# Fitting a nanobody to an Algimonas HPt domain

A glutamate projects its negative charge from a helical surface rich in hydrophobic side chains. This is the site a nanobody approaches on the target, an HPt domain-containing protein from Algimonas.

Target: MSERQIDFDHLNKYVGGDVALTREIFGLFVHQTEMWGRGLDPASDDDVWESVTHSLKGSAKAVGAVNLATLCEAAEALVGDKRRMGARDVAVQNIEFAIEQIRTEIQRWEHAQSLKDLRGE

Starting nanobody: QVQLQESGGGLVQAGGSLRLSCAGSGRTDAILLNAWFRQAPGKEREFVSSITVATGRIVYRDSVKGRFTIARDNAANAVYLQMNSLKPEDTAVYYCAALDSDDFKFYWGQGTQVTVSS

All structures and binding outcomes here are computed, not measured. Numbering is sequential along each chain, without an antibody scheme.

Initially, the binder's T52 and R57 in CDR2 meet that glutamate, E24. Binder F47 rests on target D18 and L21, and binder V59 on target A20. CDR3 contributes F104 and F106. Each mutant is built on and compared with the reference, the best design so far.

## S101N+D103E+F106V

Is S101N+D103E+F106V bad news for binding?

Prediction: Yes, it's bad news. Of these CDR3 residues, only F106 has a steady partner in the reference, target Y14. Valine may be too short to reach it, though the mutant has no reliable pose to confirm this.

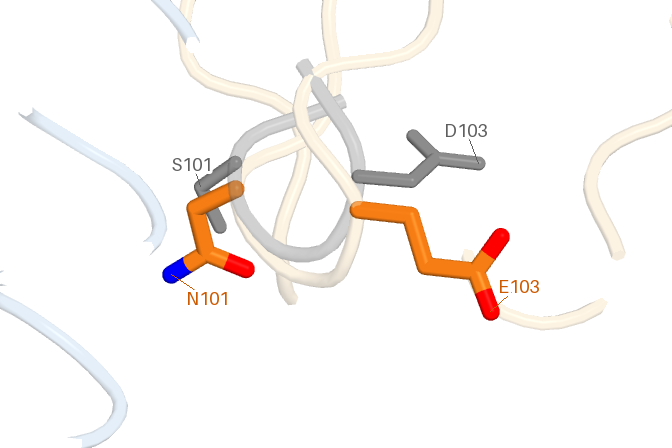
S101N and D103E, with old side chains gray and new ones orange; target residues, blue elsewhere, are too distant to appear. Only one of the repeated predictions is pictured each time, with dashes for its possible hydrogen bonds; the text follows the consensus of the predictions, so the two can differ.

## R57M+F104G

Can R57M+F104G out-bind the reference?

Prediction: No, it falls short. Methionine cannot form R57's salt bridge to target E24, and glycine removes the ring lying against target I25 and A62. The mutant's placement is uncertain, and either loss could matter.

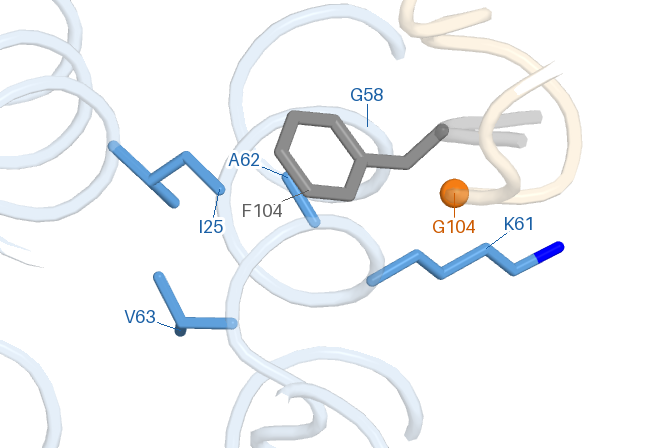
F104G beside target I25, A62 and V63.

## L33E+R57I

Is L33E+R57I a stronger binder than the reference, or a weaker one?

Prediction: A weaker one. L33 in CDR1 only grazes target L21, E24 and L28. Adding an acid there while removing R57's positive charge may repel E24, although no clear binding mode emerges.

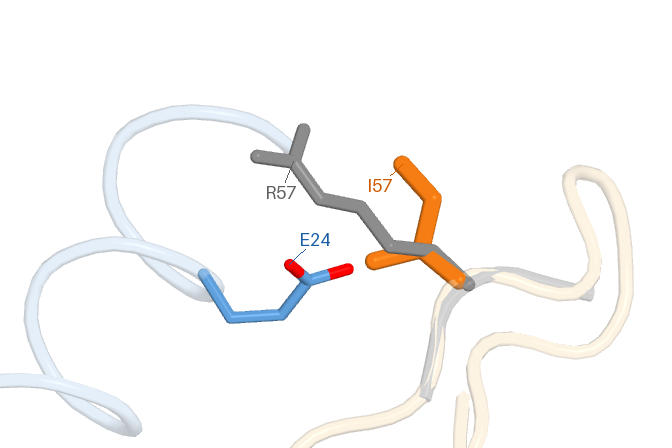
R57I beside target E24.

## L32V+R57P+F104M

Imagine the reference with only L32V+R57P+F104M changed. How does its affinity compare?

Prediction: It is lower. Valine shortens CDR1's L32, which brushes target L28 and Q32, and methionine replaces the ring on target I25 and A62. Proline removes the salt bridge and may distort CDR2. The new contacts are unresolved, and no edit can be singled out.

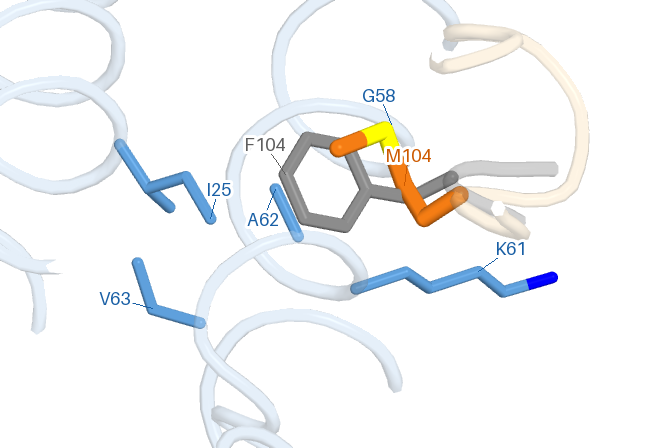
F104M beside target I25, A62 and V63.

## S50V+S101Y+F104L

Is S50V+S101Y+F104L bad news for binding?

Prediction: Yes, it is. S50 in CDR2 skims target L21, and binder S101 has no steady partner. Extra bulk at either, or leucine's smaller surface against target I25 and A62, might be responsible, but the fit remains undetermined.

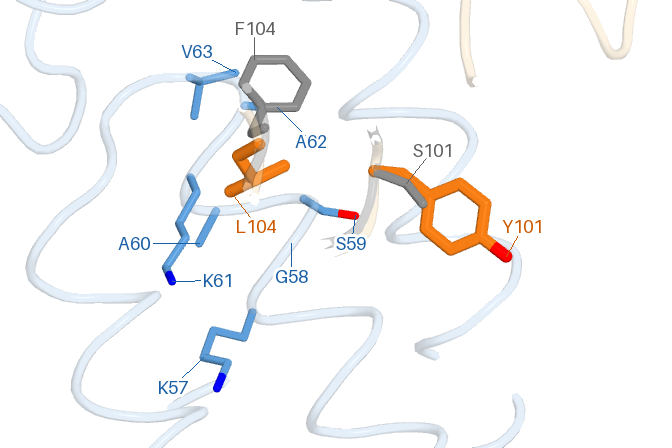
F104L and S101Y near target K57 through V63.

## S50W+F104W

Can S50W+F104W out-bind the reference?

Prediction: No, it falls short. Tryptophan may be too large to replace either the serine near target L21 or the phenylalanine against target I25 and A62. Without a dependable pose, crowding is only an inference.

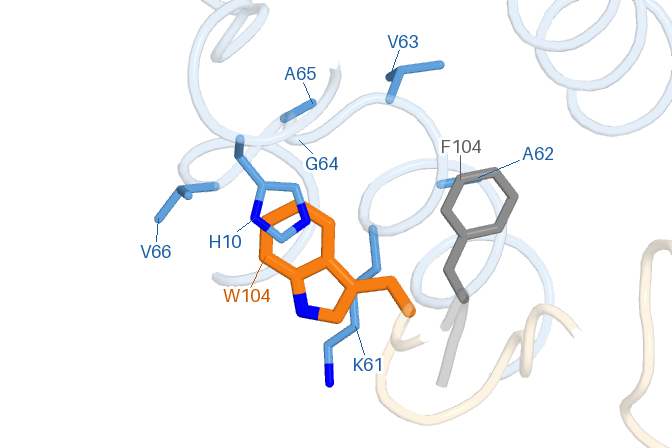
F104W with target H10, A62 and V63.

## L33T+T52V

Which describes L33T+T52V: stronger than the reference, or weaker?

Prediction: Weaker. Valine resembles T52 in shape but lacks the hydroxyl for its hydrogen bond to target E24. Threonine at binder position 33 offers less hydrophobic surface near target L21 and L28. The modelled complex is too uncertain to separate these effects.

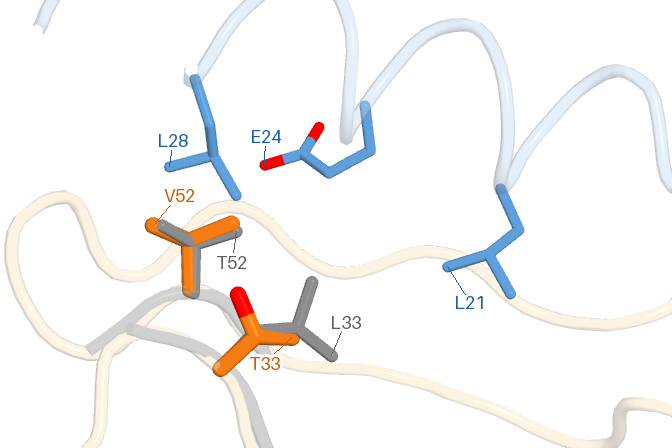
T52V and L33T near target L21, E24 and L28.

## L32N+R57Y+F104Q

Suppose the reference acquires L32N+R57Y+F104Q. What happens to its affinity?

Prediction: It drops. Polar amides replace hydrophobic side chains near target L28 and I25, and tyrosine cannot balance the charge on target E24. Both changes plausibly hurt, though the mutant finds no convincing position.

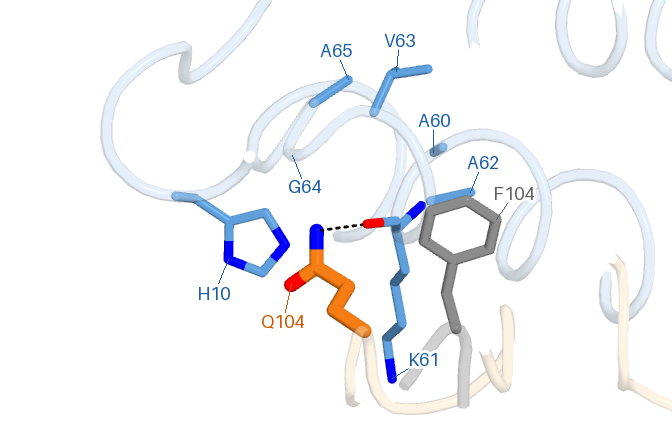
F104Q with target H10, A62 and V63.

## T52V+D103Q+K105R

Is T52V+D103Q+K105R bad news for binding?

Prediction: No, it's good news. Binder D103 has no steady partner, whereas neutral Q103 lightly meets target H54, G58, S59 and A62. V52 gives up the hydrogen bond and only brushes target E24 and L28. R105, like the lysine it replaces, makes no lasting contact. Elsewhere, binder V59 gains packing against target E24, and binder F104 against target V63.

The longer, uncharged glutamine may let CDR3 settle closer, but its effect is not isolated. All three edits carry forward into the new reference.

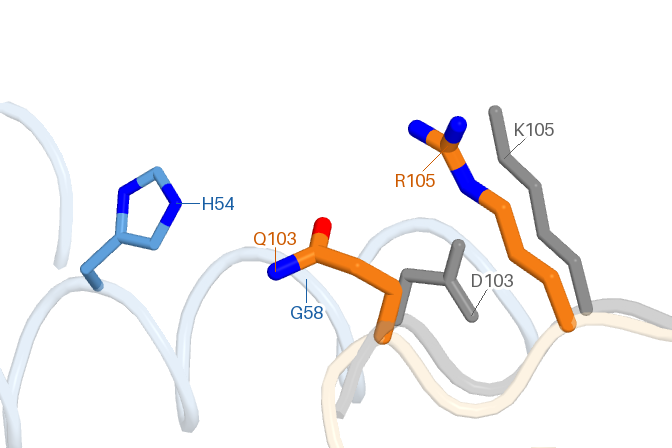
D103Q and K105R with target H54 and G58.

## S50K+V52I+F104Y

Can S50K+V52I+F104Y out-bind this reference?

Prediction: No, it falls far short. Binder F104 now nestles among target I25, L28, F29, S59, A62 and V63, a mostly nonpolar pocket that may disfavor tyrosine's hydroxyl. Lysine adds charge near target L21, and isoleucine adds bulk near target E24. Where they end up is unclear.

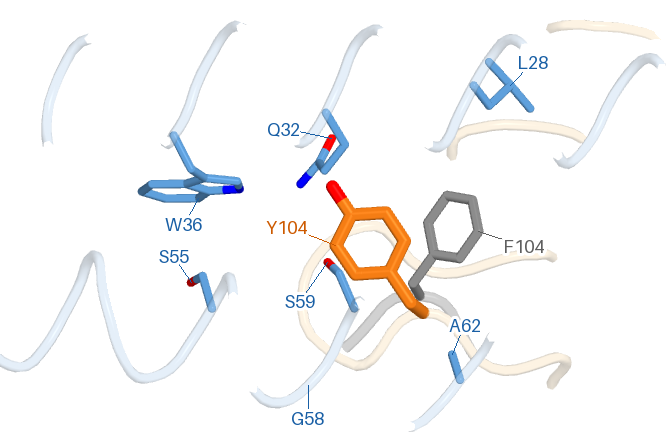
F104Y among target L28, Q32, W36, S59 and A62.

## L33V+R57K+Q103S

Is L33V+R57K+Q103S stronger or weaker than the reference?

Prediction: Much weaker. Each edit shortens a side chain: L33 against target L28, R57 against target E24, and Q103 near target H54. Lysine keeps the charge but lacks arginine's broad hydrogen-bonding tip. Lost reach is a plausible cause, with no trustworthy pose to check.

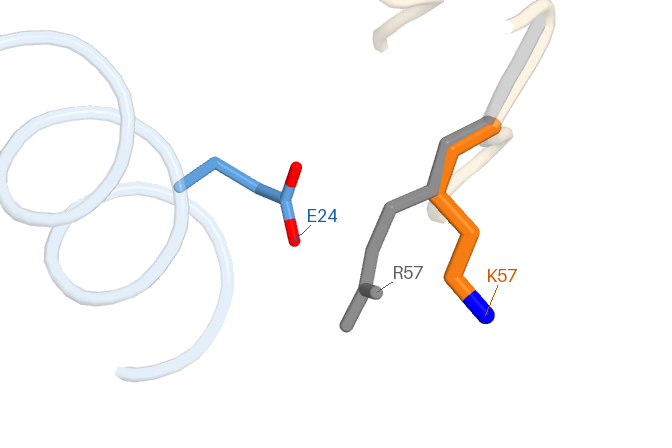
R57K beside target E24.

## S50R+F106R

Imagine adding only S50R+F106R to the reference. How does affinity compare?

Prediction: It is far lower. Binder S50 lies near target L21, and F106 covers target Y14 and I25. Two charged arginines probably suit this hydrophobic patch poorly, though their contacts cannot be assigned.

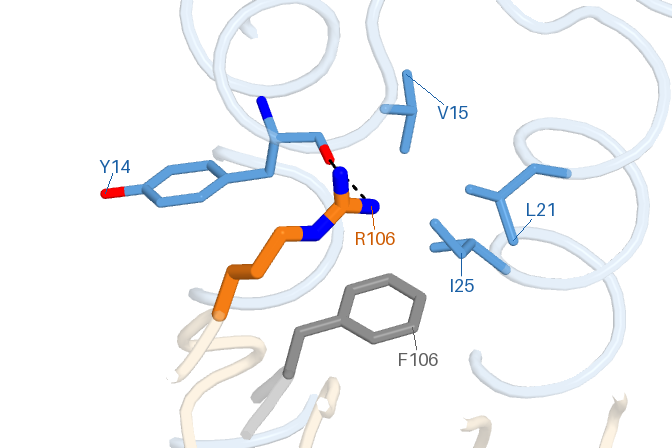
F106R near target Y14, L21 and I25.

## V52N+F104M

Is V52N+F104M bad news for binding?

Prediction: No, it's good news. N52 hydrogen-bonds to target E24, which valine only brushes. M104 keeps the ring's contacts with target L28, F29, S59 and A62, trading I25 and V63 for Q32. Binder Q103 now presses against target H54 and G58, while R57 loses its packing against E24 but retains the salt bridge.

The restored hydrogen bond and methionine's flexibility may both help. F104M also appears in the weaker L32V+R57P+F104M mutant, so its surroundings probably matter. Both edits join the reference.

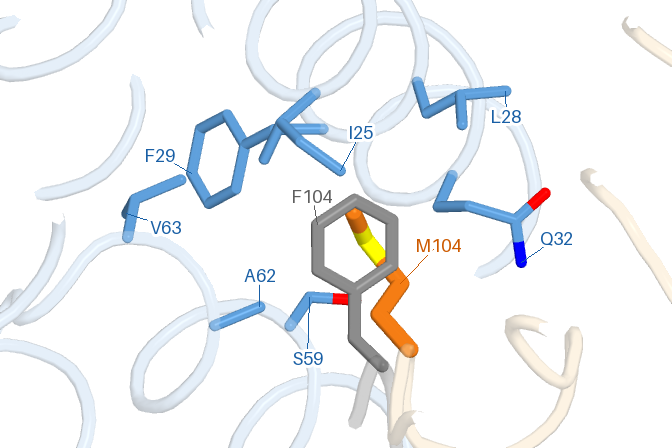
F104M among target L28, F29, Q32, S59 and A62.

## L33R+R57D+L99I

Can L33R+R57D+L99I out-bind this reference?

Prediction: No, it falls far short. Aspartate turns the salt-bridge partner of target E24 into a like charge, and arginine replacing L33, which leans on E24, apparently cannot compensate. CDR3's L99 only skims target I25 and L28. The mutant's own arrangement is uncertain.

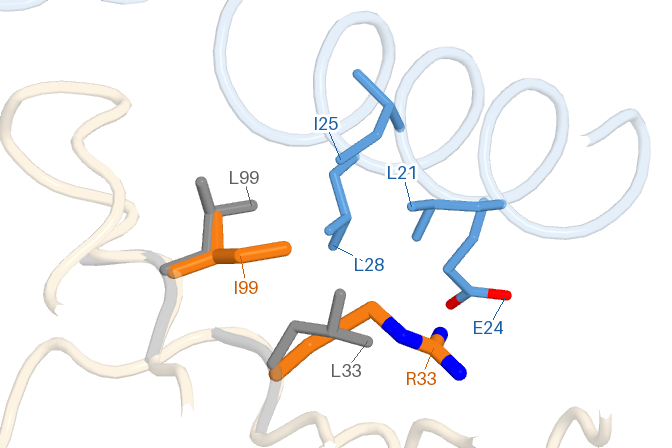
L33R and L99I near target L21, E24, I25 and L28.

## L33Y+D102S+F106Y

Which describes L33Y+D102S+F106Y: stronger than the reference, or weaker?

Prediction: Much weaker. The tyrosines may crowd L33's place against target E24 and F106's against target Y14 and I25, though no firm pose shows this. Binder D102 bonds to target S55 through its backbone, which serine could also do.

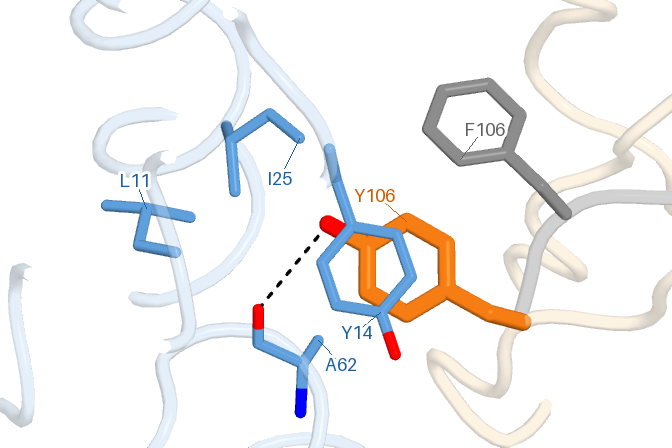
F106Y near target L11, Y14 and I25.

## L33E+R57K+D102S

Suppose the reference acquires L33E+R57K+D102S. What happens to its affinity?

Prediction: It falls sharply. Glutamate replaces a leucine touching target E24, inviting repulsion, and lysine may bridge to E24 less well than arginine. D102S could alter the loop near target S55. With the geometry unsettled, these remain possibilities.

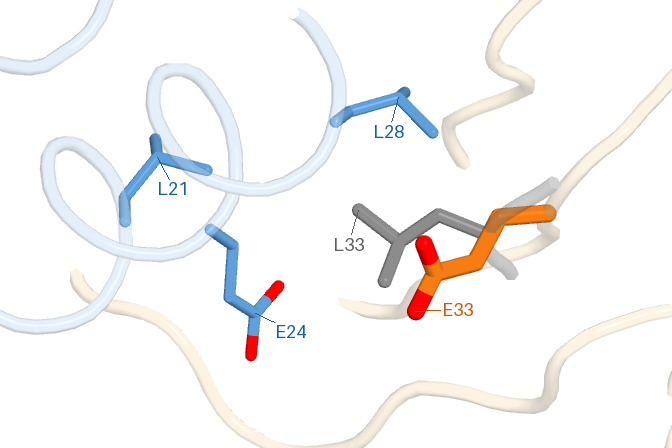
L33E near target L21, E24 and L28.

## L99Y+S101H+M104N

Is L99Y+S101H+M104N bad news for binding?

Prediction: Yes, very bad news. Short, polar asparagine probably fills M104's pocket at target L28 and F29 poorly. Rings also replace binder L99, near target I25, and S101, whose backbone bonds to target Q32. The altered loop cannot be placed reliably.

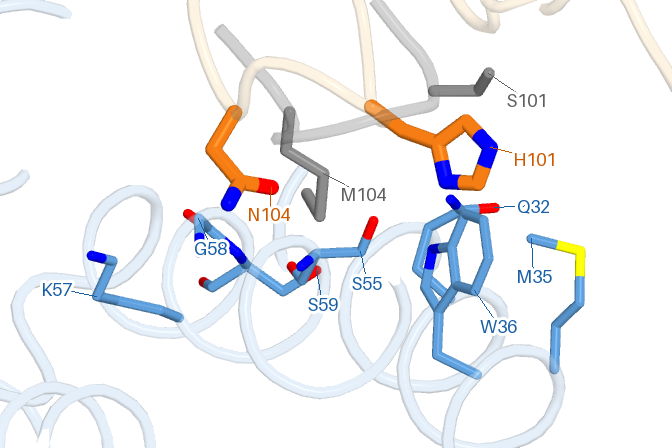
M104N and S101H near target Q32, W36 and S59.

## L33T+D102N

Can L33T+D102N out-bind the reference?

Prediction: No, it falls far short. Threonine may lose L33's packing against target E24, while asparagine removes D102's charge but could keep its backbone bond to target S55. The pose is doubtful, and these contacts do not readily explain so large a drop.

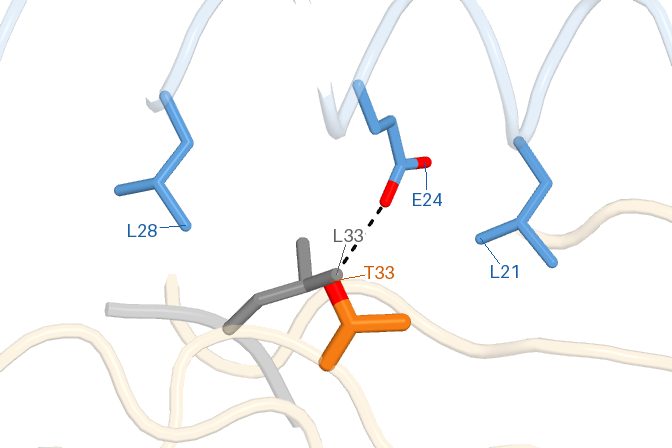
L33T near target L21, E24 and L28.

## What does this target want from a binder?

The best design carries T52N+D103Q+F104M+K105R. It is predicted to bind far better than the start, with moderate confidence in its modelled interface.

Final nanobody: QVQLQESGGGLVQAGGSLRLSCAGSGRTDAILLNAWFRQAPGKEREFVSSINVATGRIVYRDSVKGRFTIARDNAANAVYLQMNSLKPEDTAVYYCAALDSDQMRFYWGQGTQVTVSS

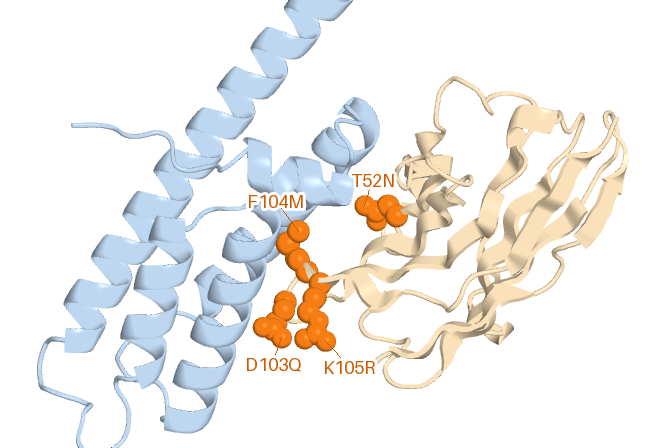
The final complex, with the target pale blue, the binder pale orange and side chains changed from the start as orange spheres.

Around target E24, the predictions favor a salt bridge from binder R57, a hydrogen bond from N52 and hydrophobic packing from L33. Every mutant replacing R57 or L33 fares worse, while position 52 is more forgiving.

In CDR3, they favor a neutral glutamine at 103 that hydrogen-bonds to target H54, a sizeable nonpolar side chain such as methionine at 104 against target L28, F29 and A62, and phenylalanine at 106 over target Y14 and I25. The backbones of binder S101 and D102 bond to target Q32 and S55, and framework F37 and F47 cover target L21.

The predictions discourage acids near target E24, larger residues at binder position 50, and small or polar replacements at 104 and 106. Because every mutant combines edits, these preferences for individual positions remain inferences.